# Shaping a minibinder against a DUF4738 protein

The target was a DUF4738 domain-containing protein from Bacteroidota, possibly just one domain of it: MKQLYFIFVVVLCMATGCGSKKDASGDSDQHIFQIDSVDRVTGVQRMQVSRTNQDIVCNGKKYRLFIDRSPSDSLKKVKSDAGIFTDNRIVLKIARENGTTLFSKTFTKQNFASLIPDRYLTHSILEGMVFDDEKTSNSKNIILAASVSIPMTDLYIPFSIIITPDGKMTMERDEDMGDLPPLQGNGIN

The starting binder was a helical miniprotein of 66 residues: LEELLRIRKQLKSTARMLARSKGKDSEEYKFIKELADIYTEIIITLYKLFGDENEKVRKAVESIMQ

This is the structural model for those sequences.
Amino acid sequence: MKQLYFIFVVVLCMATGCGSKKDASGDSDQHIFQIDSVDRVTGVQRMQVSRTNQDIVCNGKKYRLFIDRSPSDSLKKVKSDAGIFTDNRIVLKIARENGTTLFSKTFTKQNFASLIPDRYLTHSILEGMVFDDEKTSNSKNIILAASVSIPMTDLYIPFSIIITPDGKMTMERDEDMGDLPPLQGNGIN
Amino acid sequence: LEELLRIRKQLKSTARMLARSKGKDSEEYKFIKELADIYTEIIITLYKLFGDENEKVRKAVESIMQ
Repeated sequence: MKQLYFIFVVVLCMATGCGSKKDASGDSDQHIFQIDSVDRVTGVQRMQVSRTNQDIVCNGKKYRLFIDRSPSDSLKKVKSDAGIFTDNRIVLKIARENGTTLFSKTFTKQNFASLIPDRYLTHSILEGMVFDDEKTSNSKNIILAASVSIPMTDLYIPFSIIITPDGKMTMERDEDMGDLPPLQGNGIN
Repeated sequence: LEELLRIRKQLKSTARMLARSKGKDSEEYKFIKELADIYTEIIITLYKLFGDENEKVRKAVESIMQ
């Protein structure tokens, strides 16, 4: 019974992932259940587009936050024993309450290159970016969480992106324990 | 079994982002975390019952079982 239930849940989740009809804003709930696509001819795998708009508060001021993570064919594909993966770009836009732009930037994994070893960068994709409400609440700056990940593994590297009230950006690696897990044995040579 | 590993990876990625954006006590995080755990259990169970001839899939599942 328990195993049969799990199998039904898996099938249902996959069917739900095929039902997305529109790329317009407002589809964020469907992104939770959408699965990365695999090209049936080439085997190239792509993450689903993720677009969010949200109103946030930082240091008592209101902002409009837009984040768009999209796969990009212009970026170098990531290859491993697990397959071939299209990398993503992320567009971050932050507007003040009056509509003026506080910050606007398009990210690739190369923007984080100074924070990670070259082998990790080479084998990773830019995974995602979200607003970090808790850290922002304890700060005078807008703080976002981002990560790169090694496809088809549990390996990832988390980052914080820190945007000041005057629109300056800094970035840091969140879990700096000095040593990163080895890539060997996770489909990486 | 490889498709299940892809789904599990996406669920774990989503859970990590929800933990940062909504907090670990949010209903969204709890739901996705539970789904990821269910997929992990399904993958381990199916592997124990049937195995898989793909060495990369086998290594990935055995890593999860550790």

The binder's first helix lay across target strands and loops, passing from V38, Q45 and M152 to a nonpolar patch around G128 and V130. Acidic target residues lined the way, including E127, D132, D154 and D174. The second helix touched the target's N-terminal segment, and the third reached target D81.

All structures and binding outcomes here were computed, and none was measured. Each round made replacements in the baseline, the best design up to that point.

## Round 1: R6->S + Q10->H

With R6->S + Q10->H, predicted binding was weaker. Binder R6 had rested against target V38, Q45 and M152, whereas the short serine only grazed target D36. H10 gave up the glutamine's contact with D36. Both positions lost packing, so either could have been responsible.

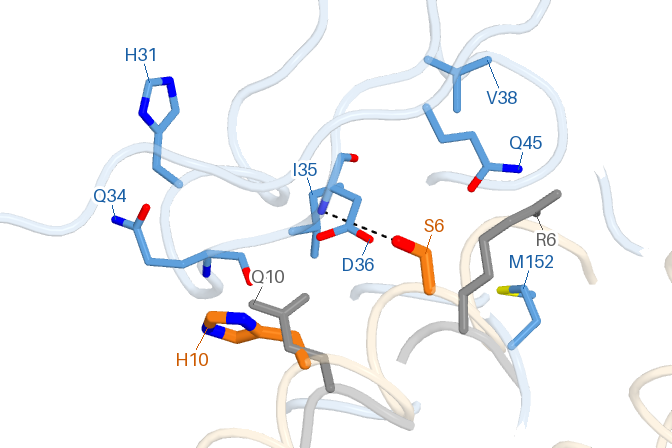
R6->S + Q10->H near target D36, V38, Q45 and M152, with old side chains gray, new ones orange and target residues blue. Dashes in these pictures mark polar contacts in a single prediction; the text follows the consensus of the predictions, so the two can differ.

## Round 2: K12->R + I32->F

K12->R + I32->F left predicted binding about the same. Binder R12 kept the lysine's contact with target D154 and added a salt bridge to it. F32, in the second helix, reached target F33, where isoleucine had found no steady partner. These extra contacts brought no clear benefit, and the pair was set aside.

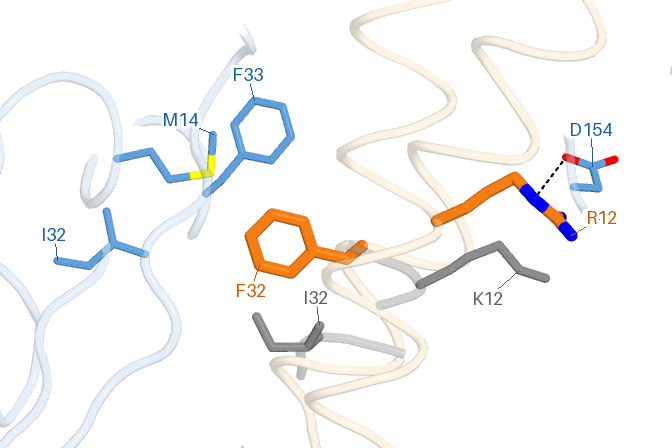
K12->R + I32->F with target I32, F33 and D154.

## Round 3: R20->K + K56->V

Predicted binding was essentially unchanged by R20->K + K56->V. In a shifted pose, binder K20 kept the arginine's salt bridge to target D174, lost its links to D132 and S160, and formed a backbone hydrogen bond with D133. V56 lay against target D81 and now A82 as well. Retaining the positive charge at 20 may have softened the change, but the baseline stood.

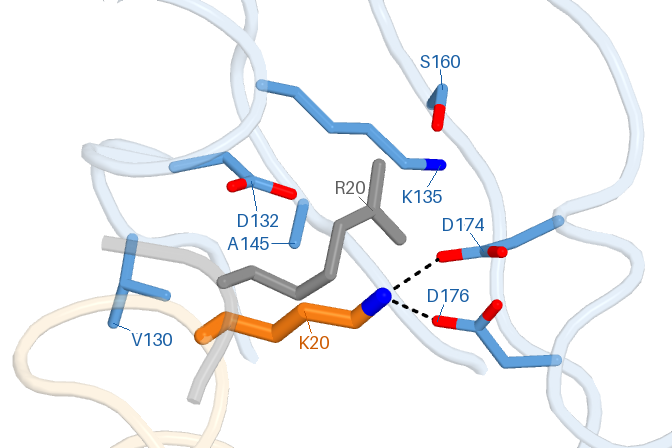
R20->K among target D132, K135, A145 and D174.

## Round 4: R6->A + E41->R

R6->A + E41->R was expected to hurt badly. No reliable complex emerged, so the new contacts could not be read. Alanine lacks the reach that let binder R6 cover target V38, Q45 and M152. E41 had no steady target contact, though reversing its charge could also have mattered.

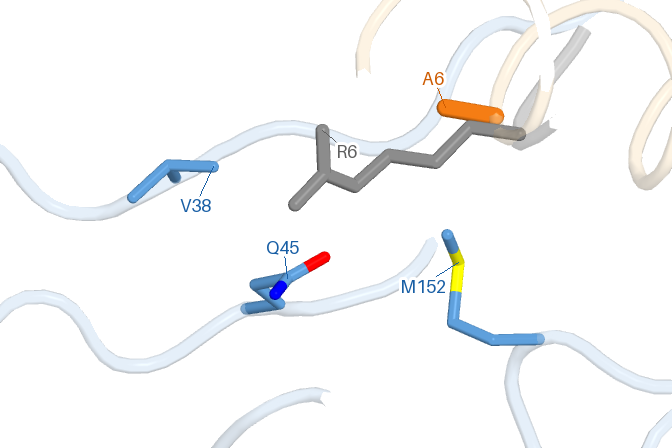
R6->A beside target V38, Q45 and M152.

## Round 5: M17->F + F31->Y

The design carrying M17->F + F31->Y was expected to be a stronger binder, and it became the baseline. Binder M17 had covered target G128 and V130, and phenylalanine extended that coverage to E127 and A146. Glycine has no side chain, so it can leave room for a flat ring to settle against a strand. Neither residue at binder position 31 touched the target steadily, which made F17 the likelier contributor, although it was not tested alone.

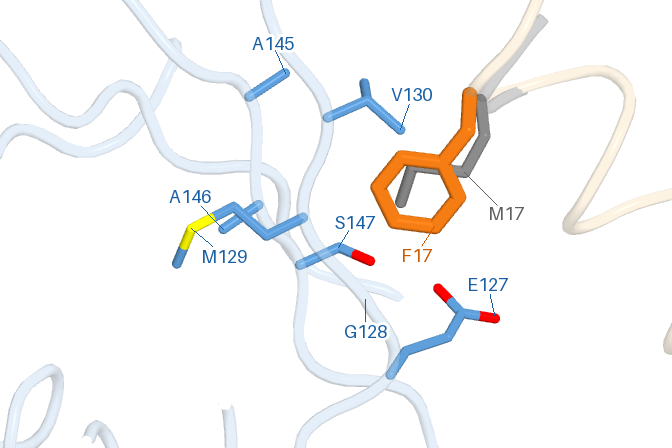
M17->F over target E127, G128, V130 and A146.

## Round 6: Q10->V + R16->L

Q10->V + R16->L was computed to be strongly unfavorable. Binder L16 still touched target Y156 but could not reproduce the arginine's salt bridge with E127. The pose moved, and binder K9 paired with E127 instead. V10 settled against target I35, which glutamine had only brushed. The new contacts apparently did not repay what was lost.

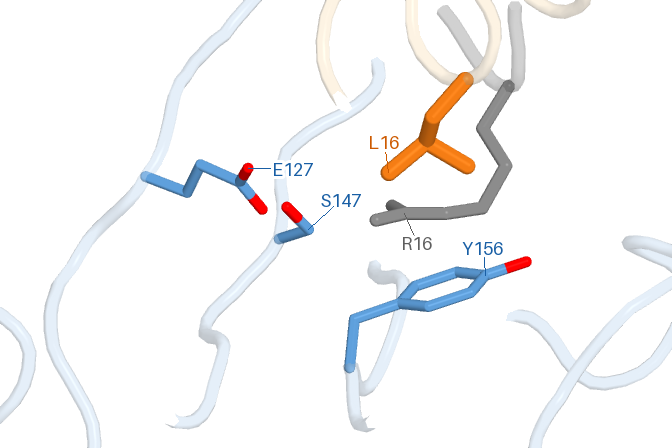
R16->L near target E127, S147 and Y156.

## Round 7: F17->H + S21->F

Predicted binding fell sharply with F17->H + S21->F, and no dependable pose was found. Binder F17 and S21 had both lain against target V130. Histidine may have been too polar for that patch, or phenylalanine too bulky for the space serine had occupied.

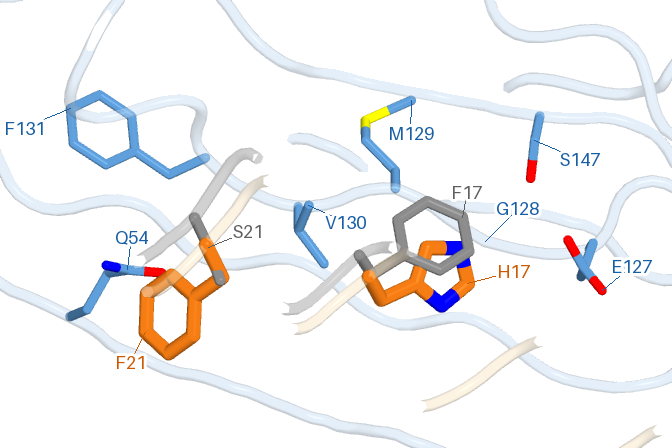
F17->H + S21->F around target G128, M129 and V130.

## Round 8: F17->L + R20->K

F17->L + R20->K gave much weaker predicted binding. Binder L17 touched only target V130, surrendering the ring's contacts with E127, G128 and A146. K20 preserved the salt bridges to target D132 and D174. Suspicion therefore fell mainly on position 17, where a branched side chain seemed a poor substitute for a broad, flat one.

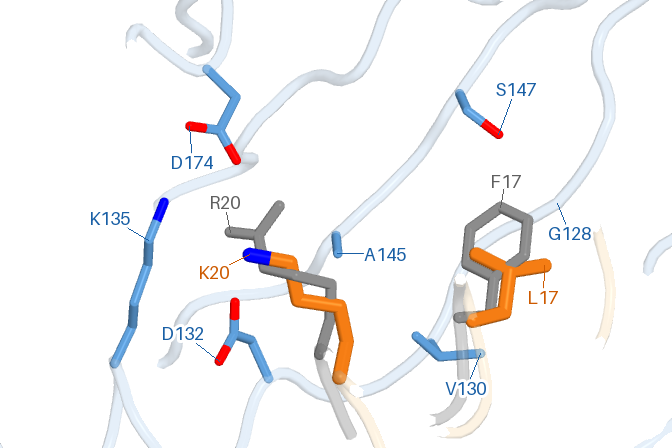
F17->L + R20->K with target G128, V130, D132 and D174.

## Round 9: R16->M + I32->V

R16->M + I32->V was expected to hurt considerably. Binder M16 lay against target S147 and Y156, but the salt bridge to E127 vanished and the pose shifted. Binder position 32 had no steady contact before or after. Methionine approximates arginine's long, flexible stem without its charge, suggesting that packing alone was insufficient here.

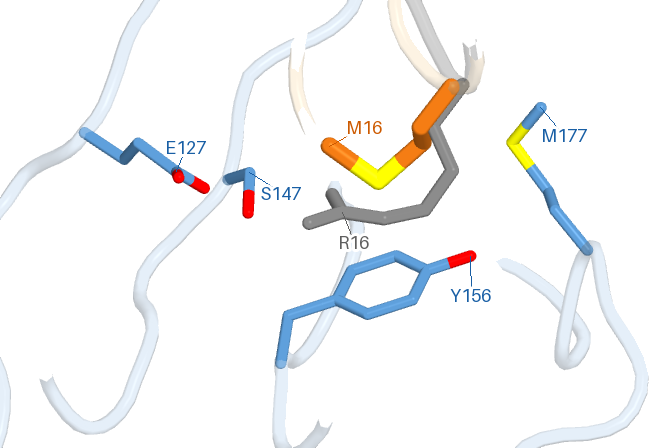
R16->M beside target E127, S147 and Y156.

## Round 10: K12->E + R16->H

K12->E + R16->H made for a weaker predicted binder. Binder E12 lost the lysine's contact with target D154, plausibly through repulsion between like charges. H16 stayed against target Y156 and replaced the E127 salt bridge with a hydrogen bond. That surviving polar link may explain why the loss was milder than in the leucine and methionine designs, though the accompanying replacements differed.

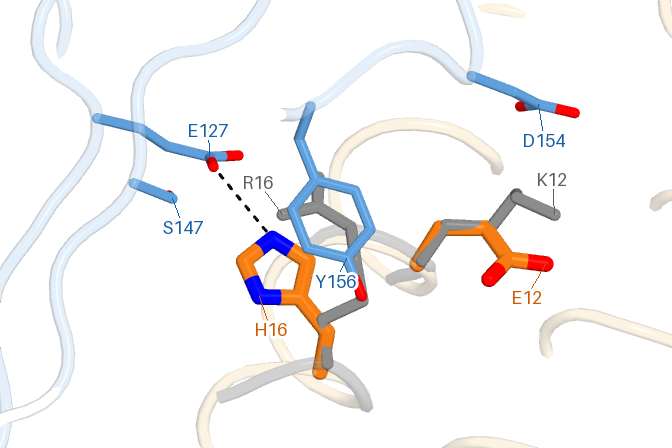
K12->E + R16->H with target E127, D154 and Y156.

## Round 11: R20->G + F50->N

R20->G + F50->N was computed to be highly unfavorable, leaving no trustworthy pose. Glycine removed the side chain that had bridged target D132 and D174, and it also tends to destabilize helices. Binder F50 had no steady target contact, but a polar replacement could have disturbed the binder's own fold.

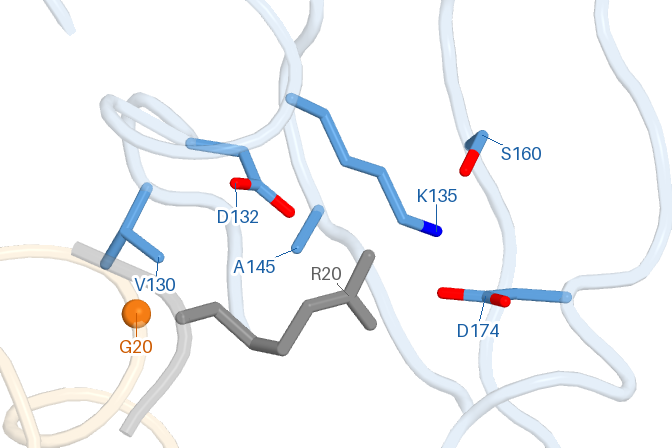
R20->G near target D132, A145 and D174.

## Round 12: E2->Y + K56->R

With E2->Y + K56->R, predicted binding was stronger, and both replacements entered the baseline. Binder E2 had scarcely reached target Q45 and M152. Tyrosine packed against A82 and M152 while hydrogen bonding to Q45 and the A82 backbone, a combination suited to a ring with a polar tip.

Binder R56 stayed against target D81 and A82, with a hydrogen bond to the backbone of D81 where lysine had used that of A82. Nearby, binder R6 exchanged its target V38 contact for a hydrogen bond to the D36 backbone, and K9 gained one to target S149. The benefit could not be divided between the replacements.

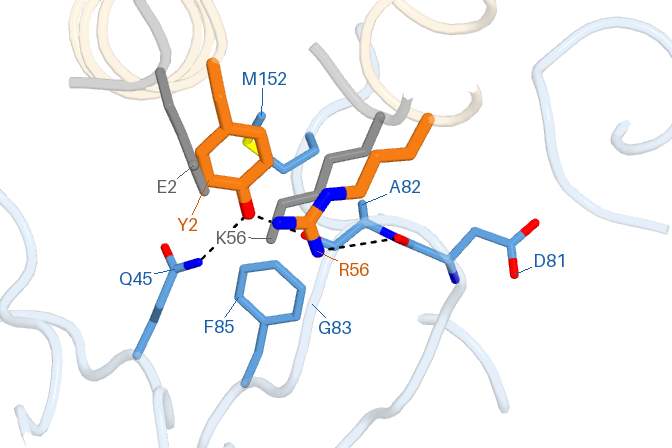
E2->Y + K56->R around target Q45, D81, A82 and M152.

## Round 13: T14->N + R20->K

T14->N + R20->K made no appreciable difference to predicted binding. Like the threonine before it, binder N14 only skimmed target F33. K20 held the salt bridges to target D132 and D174 and added one to D176. Either long, positive side chain seemed acceptable in this acidic cluster, and the baseline kept arginine.

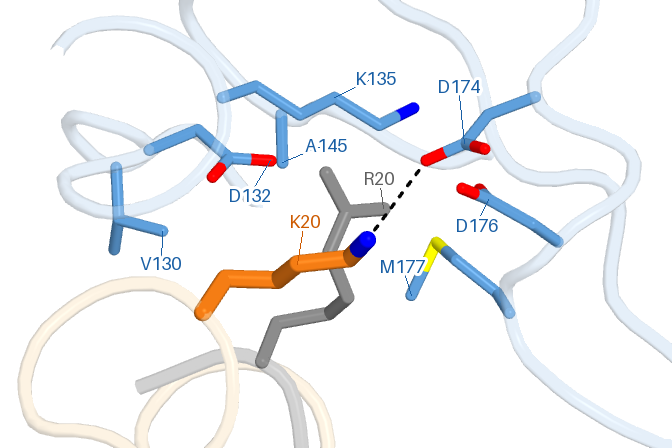
R20->K among target D132, D174 and D176.

## Round 14: R6->F + I7->W

The R6->F + I7->W design was expected to be a far weaker binder. Binder F6 touched target I35 and M152 but could not supply arginine's hydrogen bonds to Q45 and the D36 backbone. W7 pressed more fully on I35 than isoleucine had. The pose changed, and binder K9 and Q10 lost hydrogen bonds to the target backbone, suggesting that the bulky rings had unseated the helix.

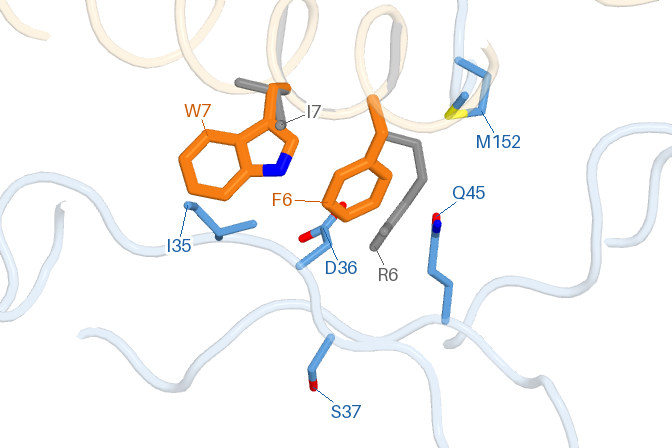
R6->F + I7->W near target I35, D36, Q45 and M152, with the old binder overlaid on the new pose.

## Round 15: Y2->F + R56->Q

Y2->F + R56->Q weakened predicted binding. Lacking the hydroxyl, binder F2 kept target M152 but lost the hydrogen bonds to Q45 and A82. Q56 still touched target D81, without the backbone hydrogen bond or the A82 contact. Polar links seemed to matter at this end of the site, though both positions lost them together.

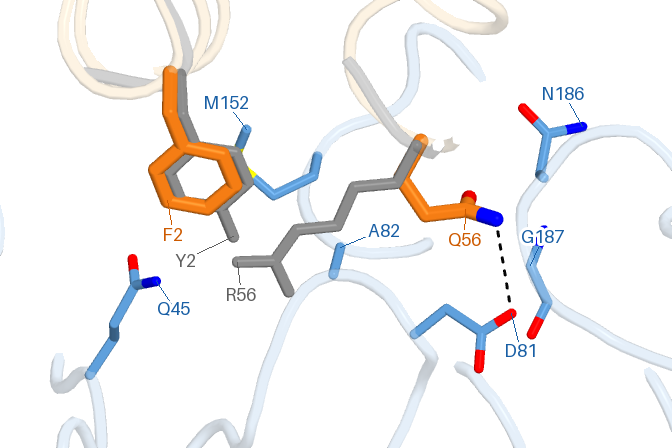
Y2->F + R56->Q by target Q45, D81, A82 and M152, with the old binder superimposed on the new pose.

## Round 16: Y2->L + S13->Y

Predicted binding was much weaker after Y2->L + S13->Y. Binder L2 retained none of the tyrosine's contacts. S13 had hydrogen bonded to target E127, whereas the larger Y13 lay against E127 and M47 and bonded to R69. The binder shifted, and its R6 and K9 lost hydrogen bonds to the target backbone. Crowding at 13 and lost anchoring at 2 were both plausible causes.

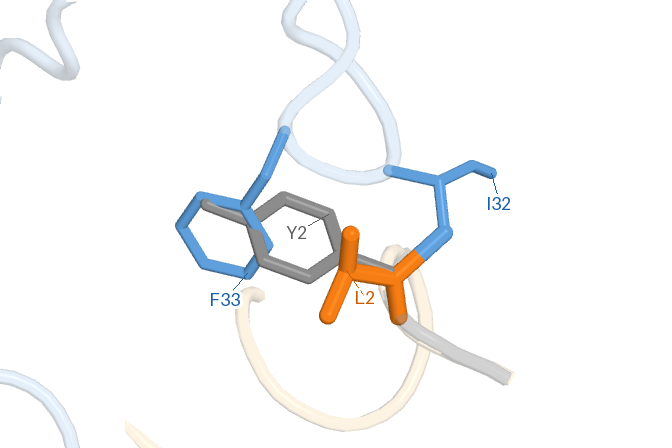
Y2->L with target I32 and F33, the old binder laid over the new pose.

## Round 17: R6->A + F17->Y

R6->A + F17->Y was computed to be very unfavorable. Binder A6 merely brushed target M152 and lost the hydrogen bonds to D36 and Q45. Y17 remained over target G128 and V130 and hydrogen bonded to E127, S147 and the G128 backbone, but the pose moved. Since R6->A had already accompanied a large loss, tyrosine's own effect stayed uncertain.

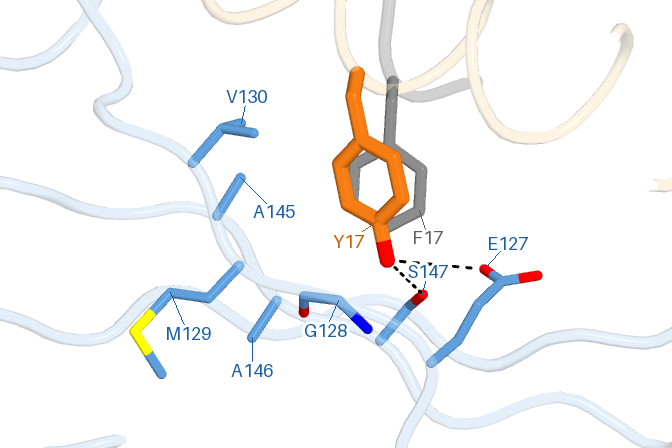
F17->Y over target E127, G128, V130 and S147.

## Round 18: R16->Y + S21->V

R16->Y + S21->V was expected to hurt severely. Binder Y16 lay against target Y156 and P158 but forfeited the E127 salt bridge, as had every replacement at 16. V21 touched target V130 just as serine had, although valine is less suited to a helix. Binder K9 also lost its hydrogen bond to the target I150 backbone.

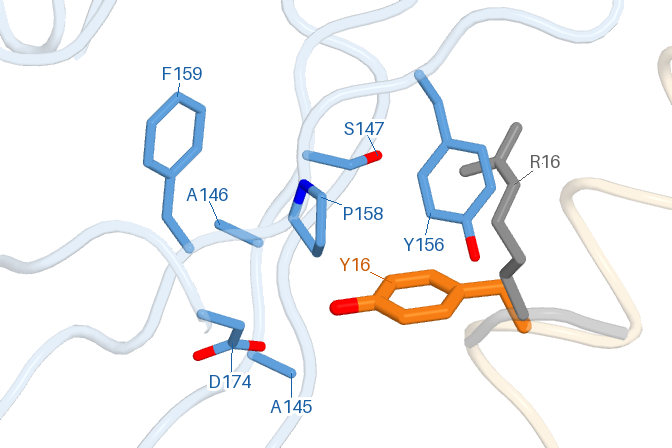
R16->Y near target S147, Y156 and P158.

## The resulting design

The best design came from round 12 and carried E2->Y + M17->F + F31->Y + K56->R. Its modelled interface was confident, and its predicted binding was much stronger than that of the start.

Its sequence was: LYELLRIRKQLKSTARFLARSKGKDSEEYKYIKELADIYTEIIITLYKLFGDENERVRKAVESIMQ

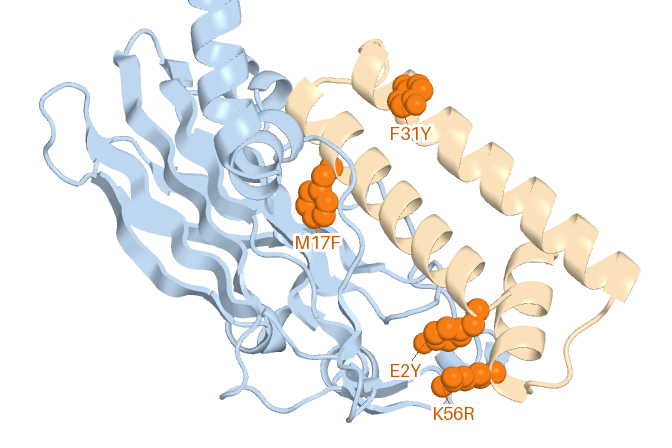
The final complex, with the target pale blue, the binder pale orange and the side chains changed from the start as orange spheres.

## What the predictions favored

The first helix carried most of the interface. The predictions favored a flat, nonpolar ring at binder position 17, over target G128 and V130, flanked by positive charges: arginine at 16 for target E127 and Y156, and arginine or lysine at 20 for D132 and D174. Binder R8 and K12 met target D154, while K9 hydrogen bonded to target S149 and the neighboring backbone.

At the other end, they favored side chains that could both pack and hydrogen bond: tyrosine at 2 and arginine at 6 around target Q45 and M152, with arginine at 56 beside D81 and A82.

Because replacements came in pairs, the cautions were inferences. Predicted binding suffered in designs that replaced binder Y2, R6 or R16, put leucine or histidine at 17, placed an acid at 12 or glycine at 20, or enlarged the serines at 13 and 21. Added nonpolar contact did not appear to compensate for losing a well-placed salt bridge or hydrogen bond.